Nanobody substitutions against a WGR domain-containing protein from Agaricales

Target sequence: MSSTKRSTKSGPKSRYQIIKDGWGSRTNFQYSYGLKMTPEDIEEGNRILEAFEEQEKLEWEEANKNK

Starting nanobody sequence: QVQLVESGGGLVQAGGSLRLSCAASGRTFRLVMMGWFRQAPGKEREIVGAIRLYRDGTYYADSVRGRVTISRDYAQNTVYLQMNSLKPEDTAVYYCAAAGRRTENLEILESDVDYWGQGTQVTVSS

A model of the two together, with the target as the first chain:
């Protein structure tokens, strides 16, 4: 299990870290949402990941606004 | 962790129109489909239609095809059901449903539903 705080001064979690922390692999991420690894479903997965990335960015900004 | 709140139900005359709304709150970024089911008195609950949240794509049951439109507010996780040319047989409690898994044909089965609203009554008088 990672012990690195995601909201520290290193920046918000990357897409890679979001996937790894939550699902372990891109394939597991896709299958958890009923998505396949086809190009169309990968694009849908990317849109979901954009929402996770936005949430991570907002949380990082909140954690770092009182530097 | 998700709450769904329906609104817009009521009494309408046959041939009329109604727009239902479903507002989702909570951990909504885990959802990938939303839709509407209905249950008429003495009948099993049945799907009305569904919409993908992260790509274009809708599903409509044959009984309502051409008479309803599902749309989404891109600023909020709010899904709408516009119903036109209403018939007395459309009288039912309408339920908002949300799922964290995309289905192959976009038809949400009851077993796919992770969250339900409490329902809103639609009554179509002749």
């Amino acid at each position: 299990m990672s012990s690195t705080k995601r909201s520290t001064k290193s920046g918000p979690k990357s897409r890679y870290q979001i996937i790894k922390d939550g699902w372990g692999s891109r394939t597991n991420f896709q299958y958890s949402y009923g998505l396949k690894m086809t190009p169309e479903d990968i694009e849908e997965g990317n849109r979901i990941l954009e929402a996770f990335e936005e949430q991570e960015k907002l949380e990082w900004e909140e954690a770092n606004k009182n530097k | 962790q998700v709450q769904l709140v329906e609104s817009g139900g009521g009494l309408v005359q046959a041939g009329g129109s109604l727009r239902l709304s479903c507002a989702a709150s909570g951990r909504t970024f885990r959802l990938v489909m939303m839709g509407w089911f209905r249950q008429a008195p003495g009948k099993e609950r049945e799907i009305v239609g569904a919409i993908r949240l992260y790509r274009d794509g809708t599903y409509y049951a044959d009984s309502v095809r051409g008479r309803v439109t599902i749309s989404r507010d891109y600023a909020q996780n709010t899904v709408y059901l516009q119903m036109n040319s209403l018939k007395p047989e459309d009288t039912a409690v309408y339920y908002c449903a949300a799922a964290g898994r995309r289905t192959e044909n976009l038809e949400i089965l009851e077993s796919d539903v992770d969250y339900w609203g409490q329902g809103t009554q639609v009554t179509v008088s002749s």

The site comprised the target's helical residues Y31 to Y33, E40, D41, E43, E44, R47, I48, A51, F52 and Q55, plus loop residues G34 to K36. Numbering runs sequentially along each chain, not by an antibody scheme. All structures and binding effects here were computed, not measured.

The starting nanobody was the first working design. The first mutant carried R101L in CDR3, where the arginine had hydrogen-bonded to the backbone of target Y31 and S32 and rested against Y33. It ranked far worse, and no reliable binding geometry emerged. Leucine's side chain cannot donate hydrogen bonds, which probably mattered here.

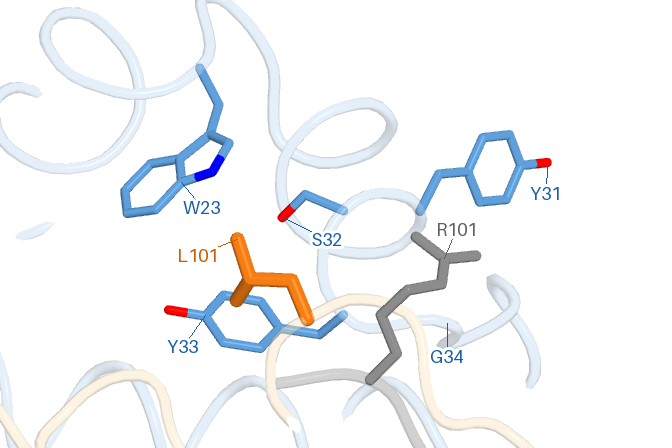
R101L overlaid on the earlier pose near target Y31 to G34, with the old side chain gray, the new one orange and target residues blue. Dashes in these pictures mark polar contacts in a single prediction; some don't hold up in repeat predictions, and the text doesn't count them.

R102E changed the neighboring arginine, which had formed salt bridges with target D41 and E44, contacted L35 and shared a backbone hydrogen bond with Y33. The predicted effect was strongly negative, and the pose was uncertain. Glutamate presumably forfeited both salt bridges and brought negative charge to an acidic patch.

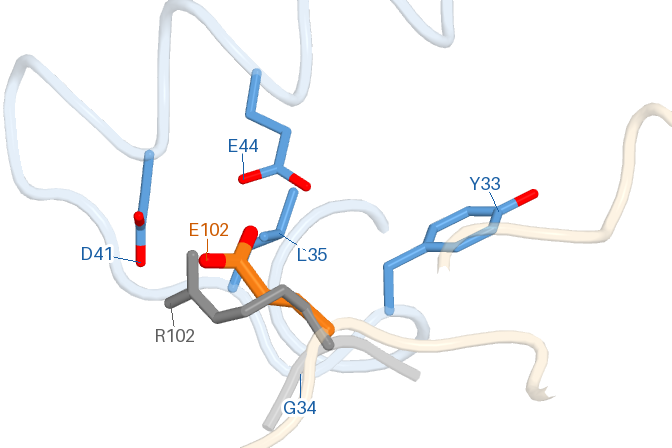
R102E overlaid on the earlier pose near target L35, D41 and E44.

Next, R102F replaced that same bridging arginine alongside Y54W in CDR2. The tyrosine had lain against target R47, I48 and A51, with a backbone hydrogen bond to R47. This mutant was inferior by the score and could not be placed reliably. Phenylalanine cannot form salt bridges, although the two effects were not separated.

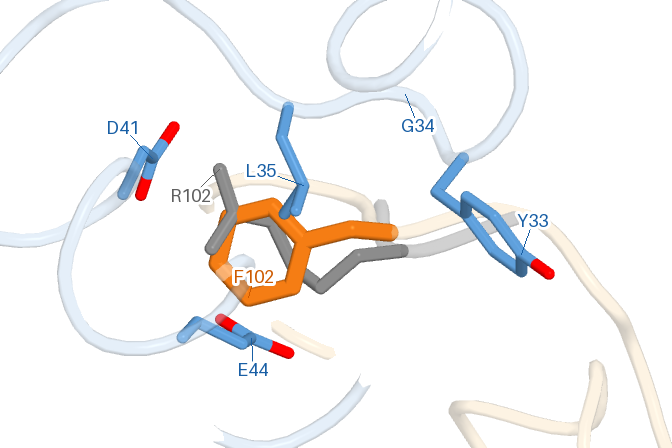
R102F overlaid on the earlier pose near target L35, D41 and E44.

R102K offered another positive side chain in place of the arginine bridging target D41 and E44. The mutant was expected to be a much weaker binder, with no dependable pose. Charge alone was apparently insufficient: arginine's longer reach and broad guanidinium group may be needed to engage both carboxylates.

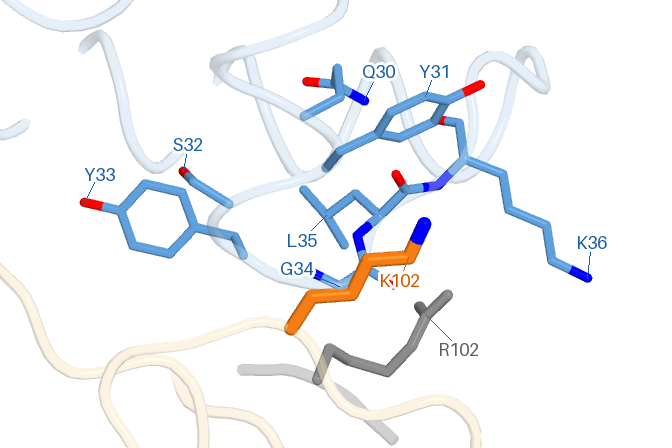
R102K overlaid on the earlier pose near target Q30 to K36.

F29T and Y54L together removed two aromatic rings, one in CDR1 against target F52 and Q55, the other against R47, I48 and A51. The pair ranked worse and left the binding mode unresolved. Smaller side chains may have covered this largely nonpolar surface less well, but neither could be blamed individually.

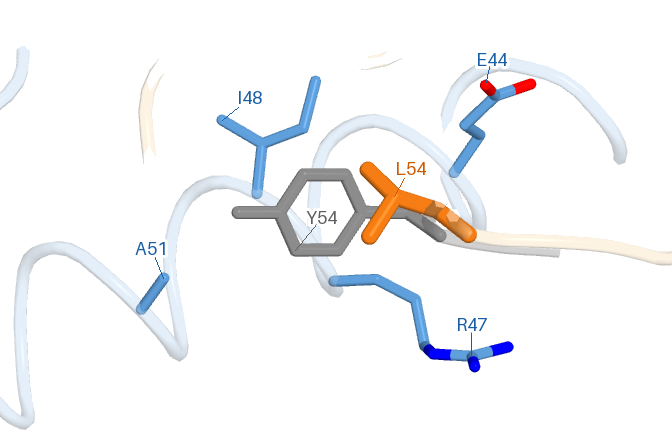
Y54L beside target E44, R47, I48 and A51.

R52G and E104D altered two salt-bridging residues, CDR2 R52 paired with target E44 and CDR3 E104 with target K36. They were predicted to destabilize the complex greatly, and no trustworthy pose resulted. Glycine removes a charge and loosens the backbone, while aspartate shortens the reach; either could have contributed.

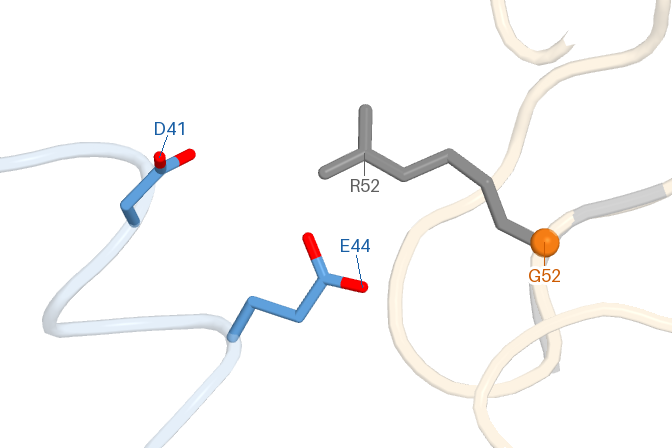
R52G overlaid on the earlier pose near target D41 and E44.

In CDR1, F29L was combined with R30I. The phenylalanine had contacted target F52 and Q55, while the arginine only grazed Y33 and F52. The mutant was expected to be a stronger binder and became the working design. L29 kept both contacts and added A51 and a backbone hydrogen bond to target Y33, while I30 remained peripheral. The loop may have seated more snugly, though neither substitution was tested alone.

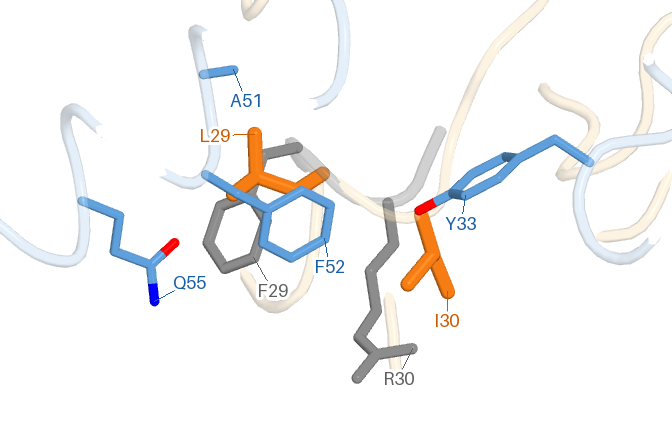
F29L and R30I beside target Y33, A51, F52 and Q55.

R55G and R101Y followed. In the working design, CDR2 R55 lay against target E40 and formed salt bridges with D41 and E44, while R101 bonded to the backbone of Y31 and S32. The predicted effect was sharply negative, and the placement was doubtful. Both arginines' polar contacts were at stake, so the cause was ambiguous.

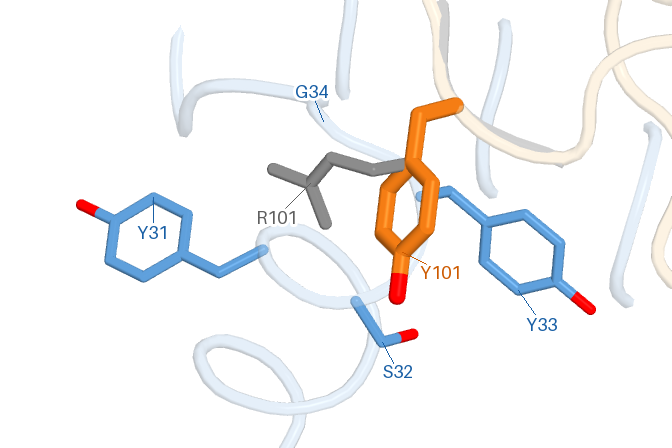
R101Y overlaid on the earlier pose near target Y31 to G34.

Y54W on its own enlarged the ring resting on target R47, I48 and A51. The mutant ranked about the same and was not kept. Tryptophan touched the same residues, while binder L29 lost contact with target Q55. The patch evidently accommodated either ring, which pointed to R102F as the likelier liability in the earlier pairing.

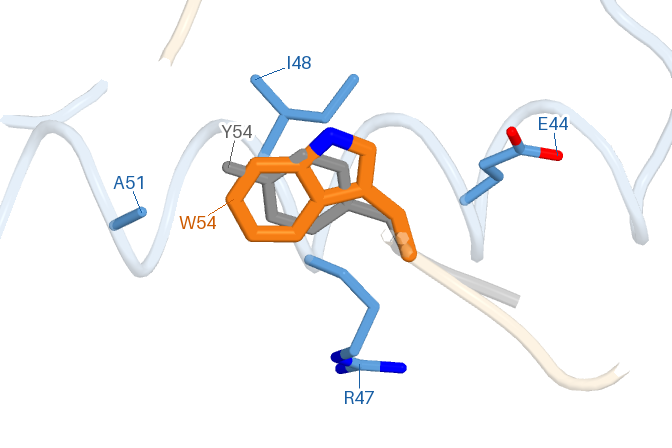
Y54W beside target E44, R47, I48 and A51.

G100T added a side chain where glycine had only brushed target S32 and Y33, and R101Y again replaced the arginine bonded to the target backbone. This mutant was far inferior by the score, with no credible pose. Suspicion fell on the recurring tyrosine, although a branched threonine might also have strained CDR3.

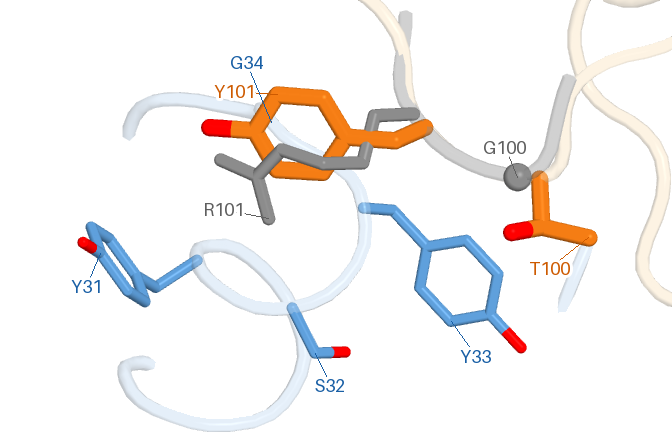
G100T and R101Y beside target Y31 to G34.

Y54F removed the hydroxyl from the ring against target R47, I48 and A51, while R101Y again changed the residue contacting Y31 to Y33. The mutant ranked far worse and lacked a well-defined pose. R101Y was never isolated, but similar results with different partners suggested that a rigid ring could not reproduce arginine's backbone bonds.

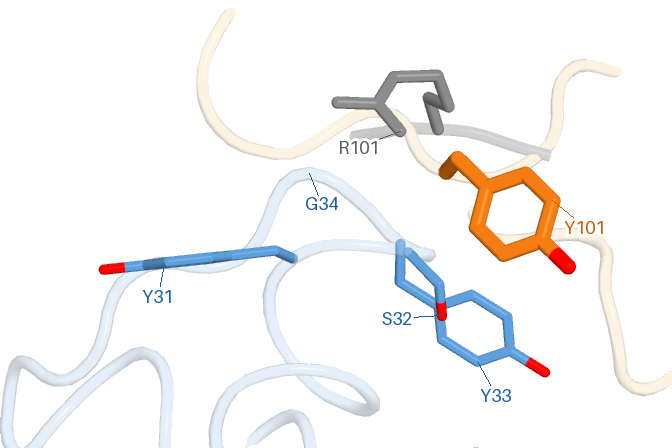
R101Y overlaid on the earlier pose near target Y31 to G34.

Y54W was then paired with G100K, changing the tyrosine on target R47, I48 and A51 and the glycine at the edge of S32 and Y33. The pair was predicted to stabilize the complex, and both were carried forward. W54 additionally reached target E44, and binder R52 gained a salt bridge with E40, yet K100 hardly touched the target. Since Y54W alone had been neutral, the gain apparently required the lysine, perhaps through loop shape or charge; its direct contacts offered no explanation.

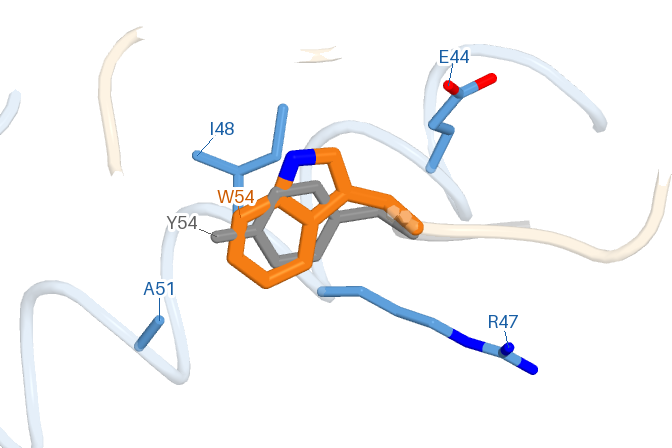
Y54W beside target E44, R47, I48 and A51.

R55I replaced an arginine that now lay against target E40 and E44 and hydrogen-bonded to the E40 backbone. The mutant was superior by the score and became the working design. I55 gave up the hydrogen bond and nestled against target E43 and E44. It may have covered the glutamates' hydrocarbon stems while binder R52 and R102 supplied the countercharge.

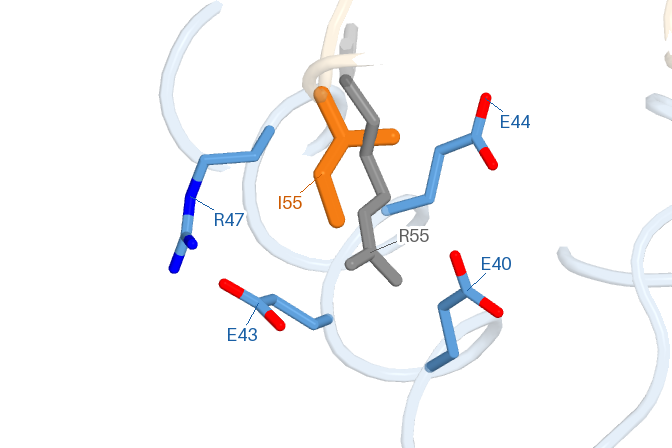
R55I beside target E40, E43, E44 and R47.

I30P and R101K came next. The isoleucine had skimmed target Y33, while the arginine rested on Y33 and bonded to the Y31 backbone. The predicted effect was negative. P30 and binder V32 both settled against target Y33, and K101 bonded to the S32 backbone instead, but L29 lost its backbone hydrogen bond to Y33. Proline may have constrained CDR1 unfavorably.

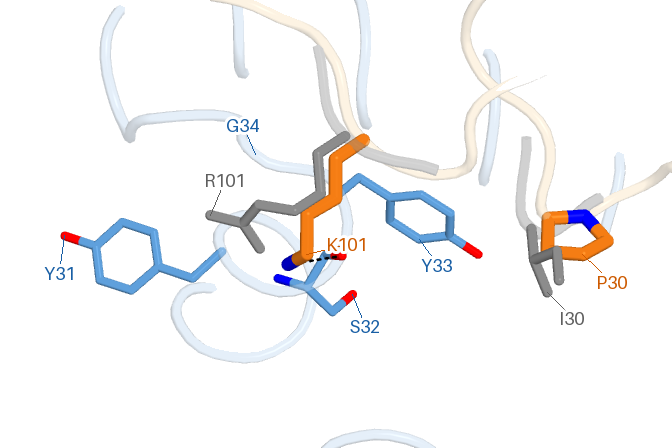
I30P and R101K beside target Y31 to G34.

R102L put a nonpolar side chain in place of the arginine that still touched target L35 and bridged D41 and E44. The mutant was expected to be a far weaker binder, and its position was uncertain. Hydrophobic bulk apparently could not replace the salt bridges.

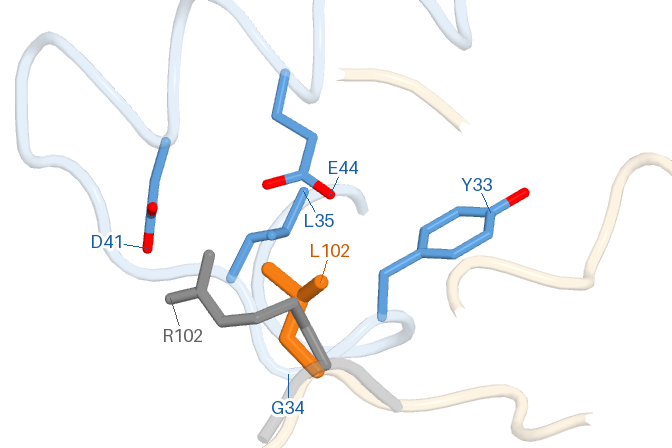
R102L overlaid on the earlier pose near target L35, D41 and E44.

R101K alone changed the arginine contacting target Y33 and the Y31 backbone. The score was essentially unchanged, and the working design stayed. Lysine bonded to the backbone of both Y31 and S32 and touched Y33 and G34, so a flexible, positive donor seemed sufficient. This also implicated I30P, alone or in combination, in the earlier decline.

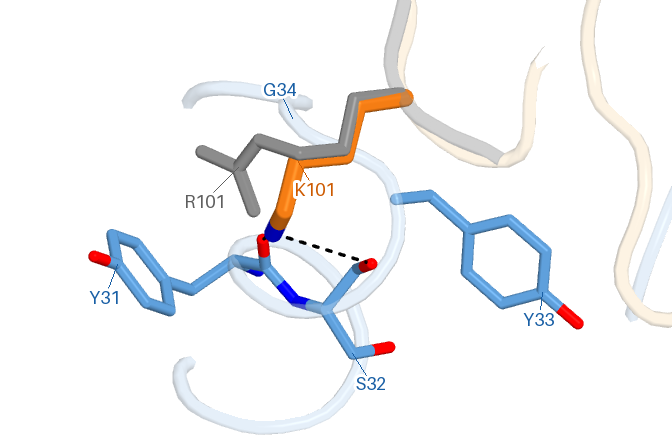
R101K beside target Y31 to G34.

E104Q neutralized the glutamate paired with target K36. The predicted effect was negligible, and the substitution was not adopted. Q104 made only glancing contact with K36, while binder V32 gained contact with target Y33. The salt bridge probably contributed little, or the new contact offset its loss.

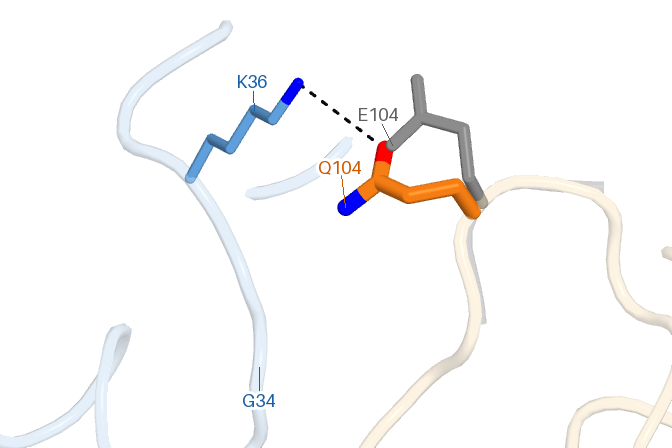
E104Q beside target G34 and K36.

The best design overall carried F29L, R30I, Y54W, R55I and G100K. It ranked far better than the start, and its interface was predicted with confidence.

Final nanobody sequence: QVQLVESGGGLVQAGGSLRLSCAASGRTLILVMMGWFRQAPGKEREIVGAIRLWIDGTYYADSVRGRVTISRDYAQNTVYLQMNSLKPEDTAVYYCAAAKRRTENLEILESDVDYWGQGTQVTVSS

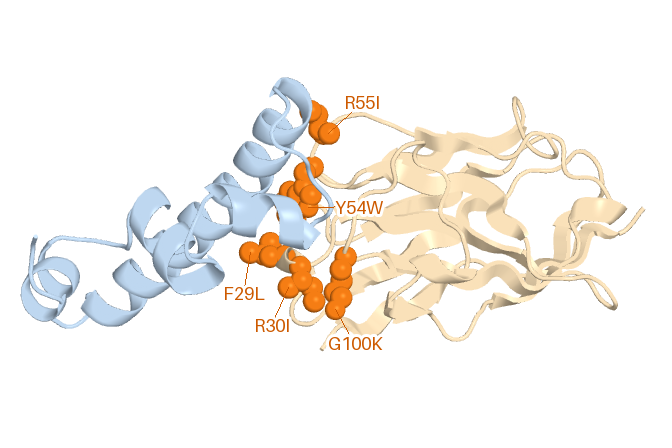
The final complex, with the target pale blue, the nanobody pale orange and the side chains that differ from the start as orange spheres.

For this target, the predictions favor arginine at binder position 102, bridging target D41 and E44, and arginine or lysine at 101, donating hydrogen bonds to the backbone around target Y31. They support retaining binder R52 against target E40 and E44, although it was changed only in a pair. Around this charged core they favor nonpolar contacts: leucine at 29 against target A51 and F52, tryptophan or tyrosine at 54 over R47, I48 and A51, and isoleucine at 55 against E43 and E44. Binder I30 and K100 belonged to favorable pairs despite little direct contact, and position 104 accepted glutamate or glutamine. The predictions argue against replacing R102, even with lysine, against leucine and probably tyrosine at 101, and probably against proline at 30.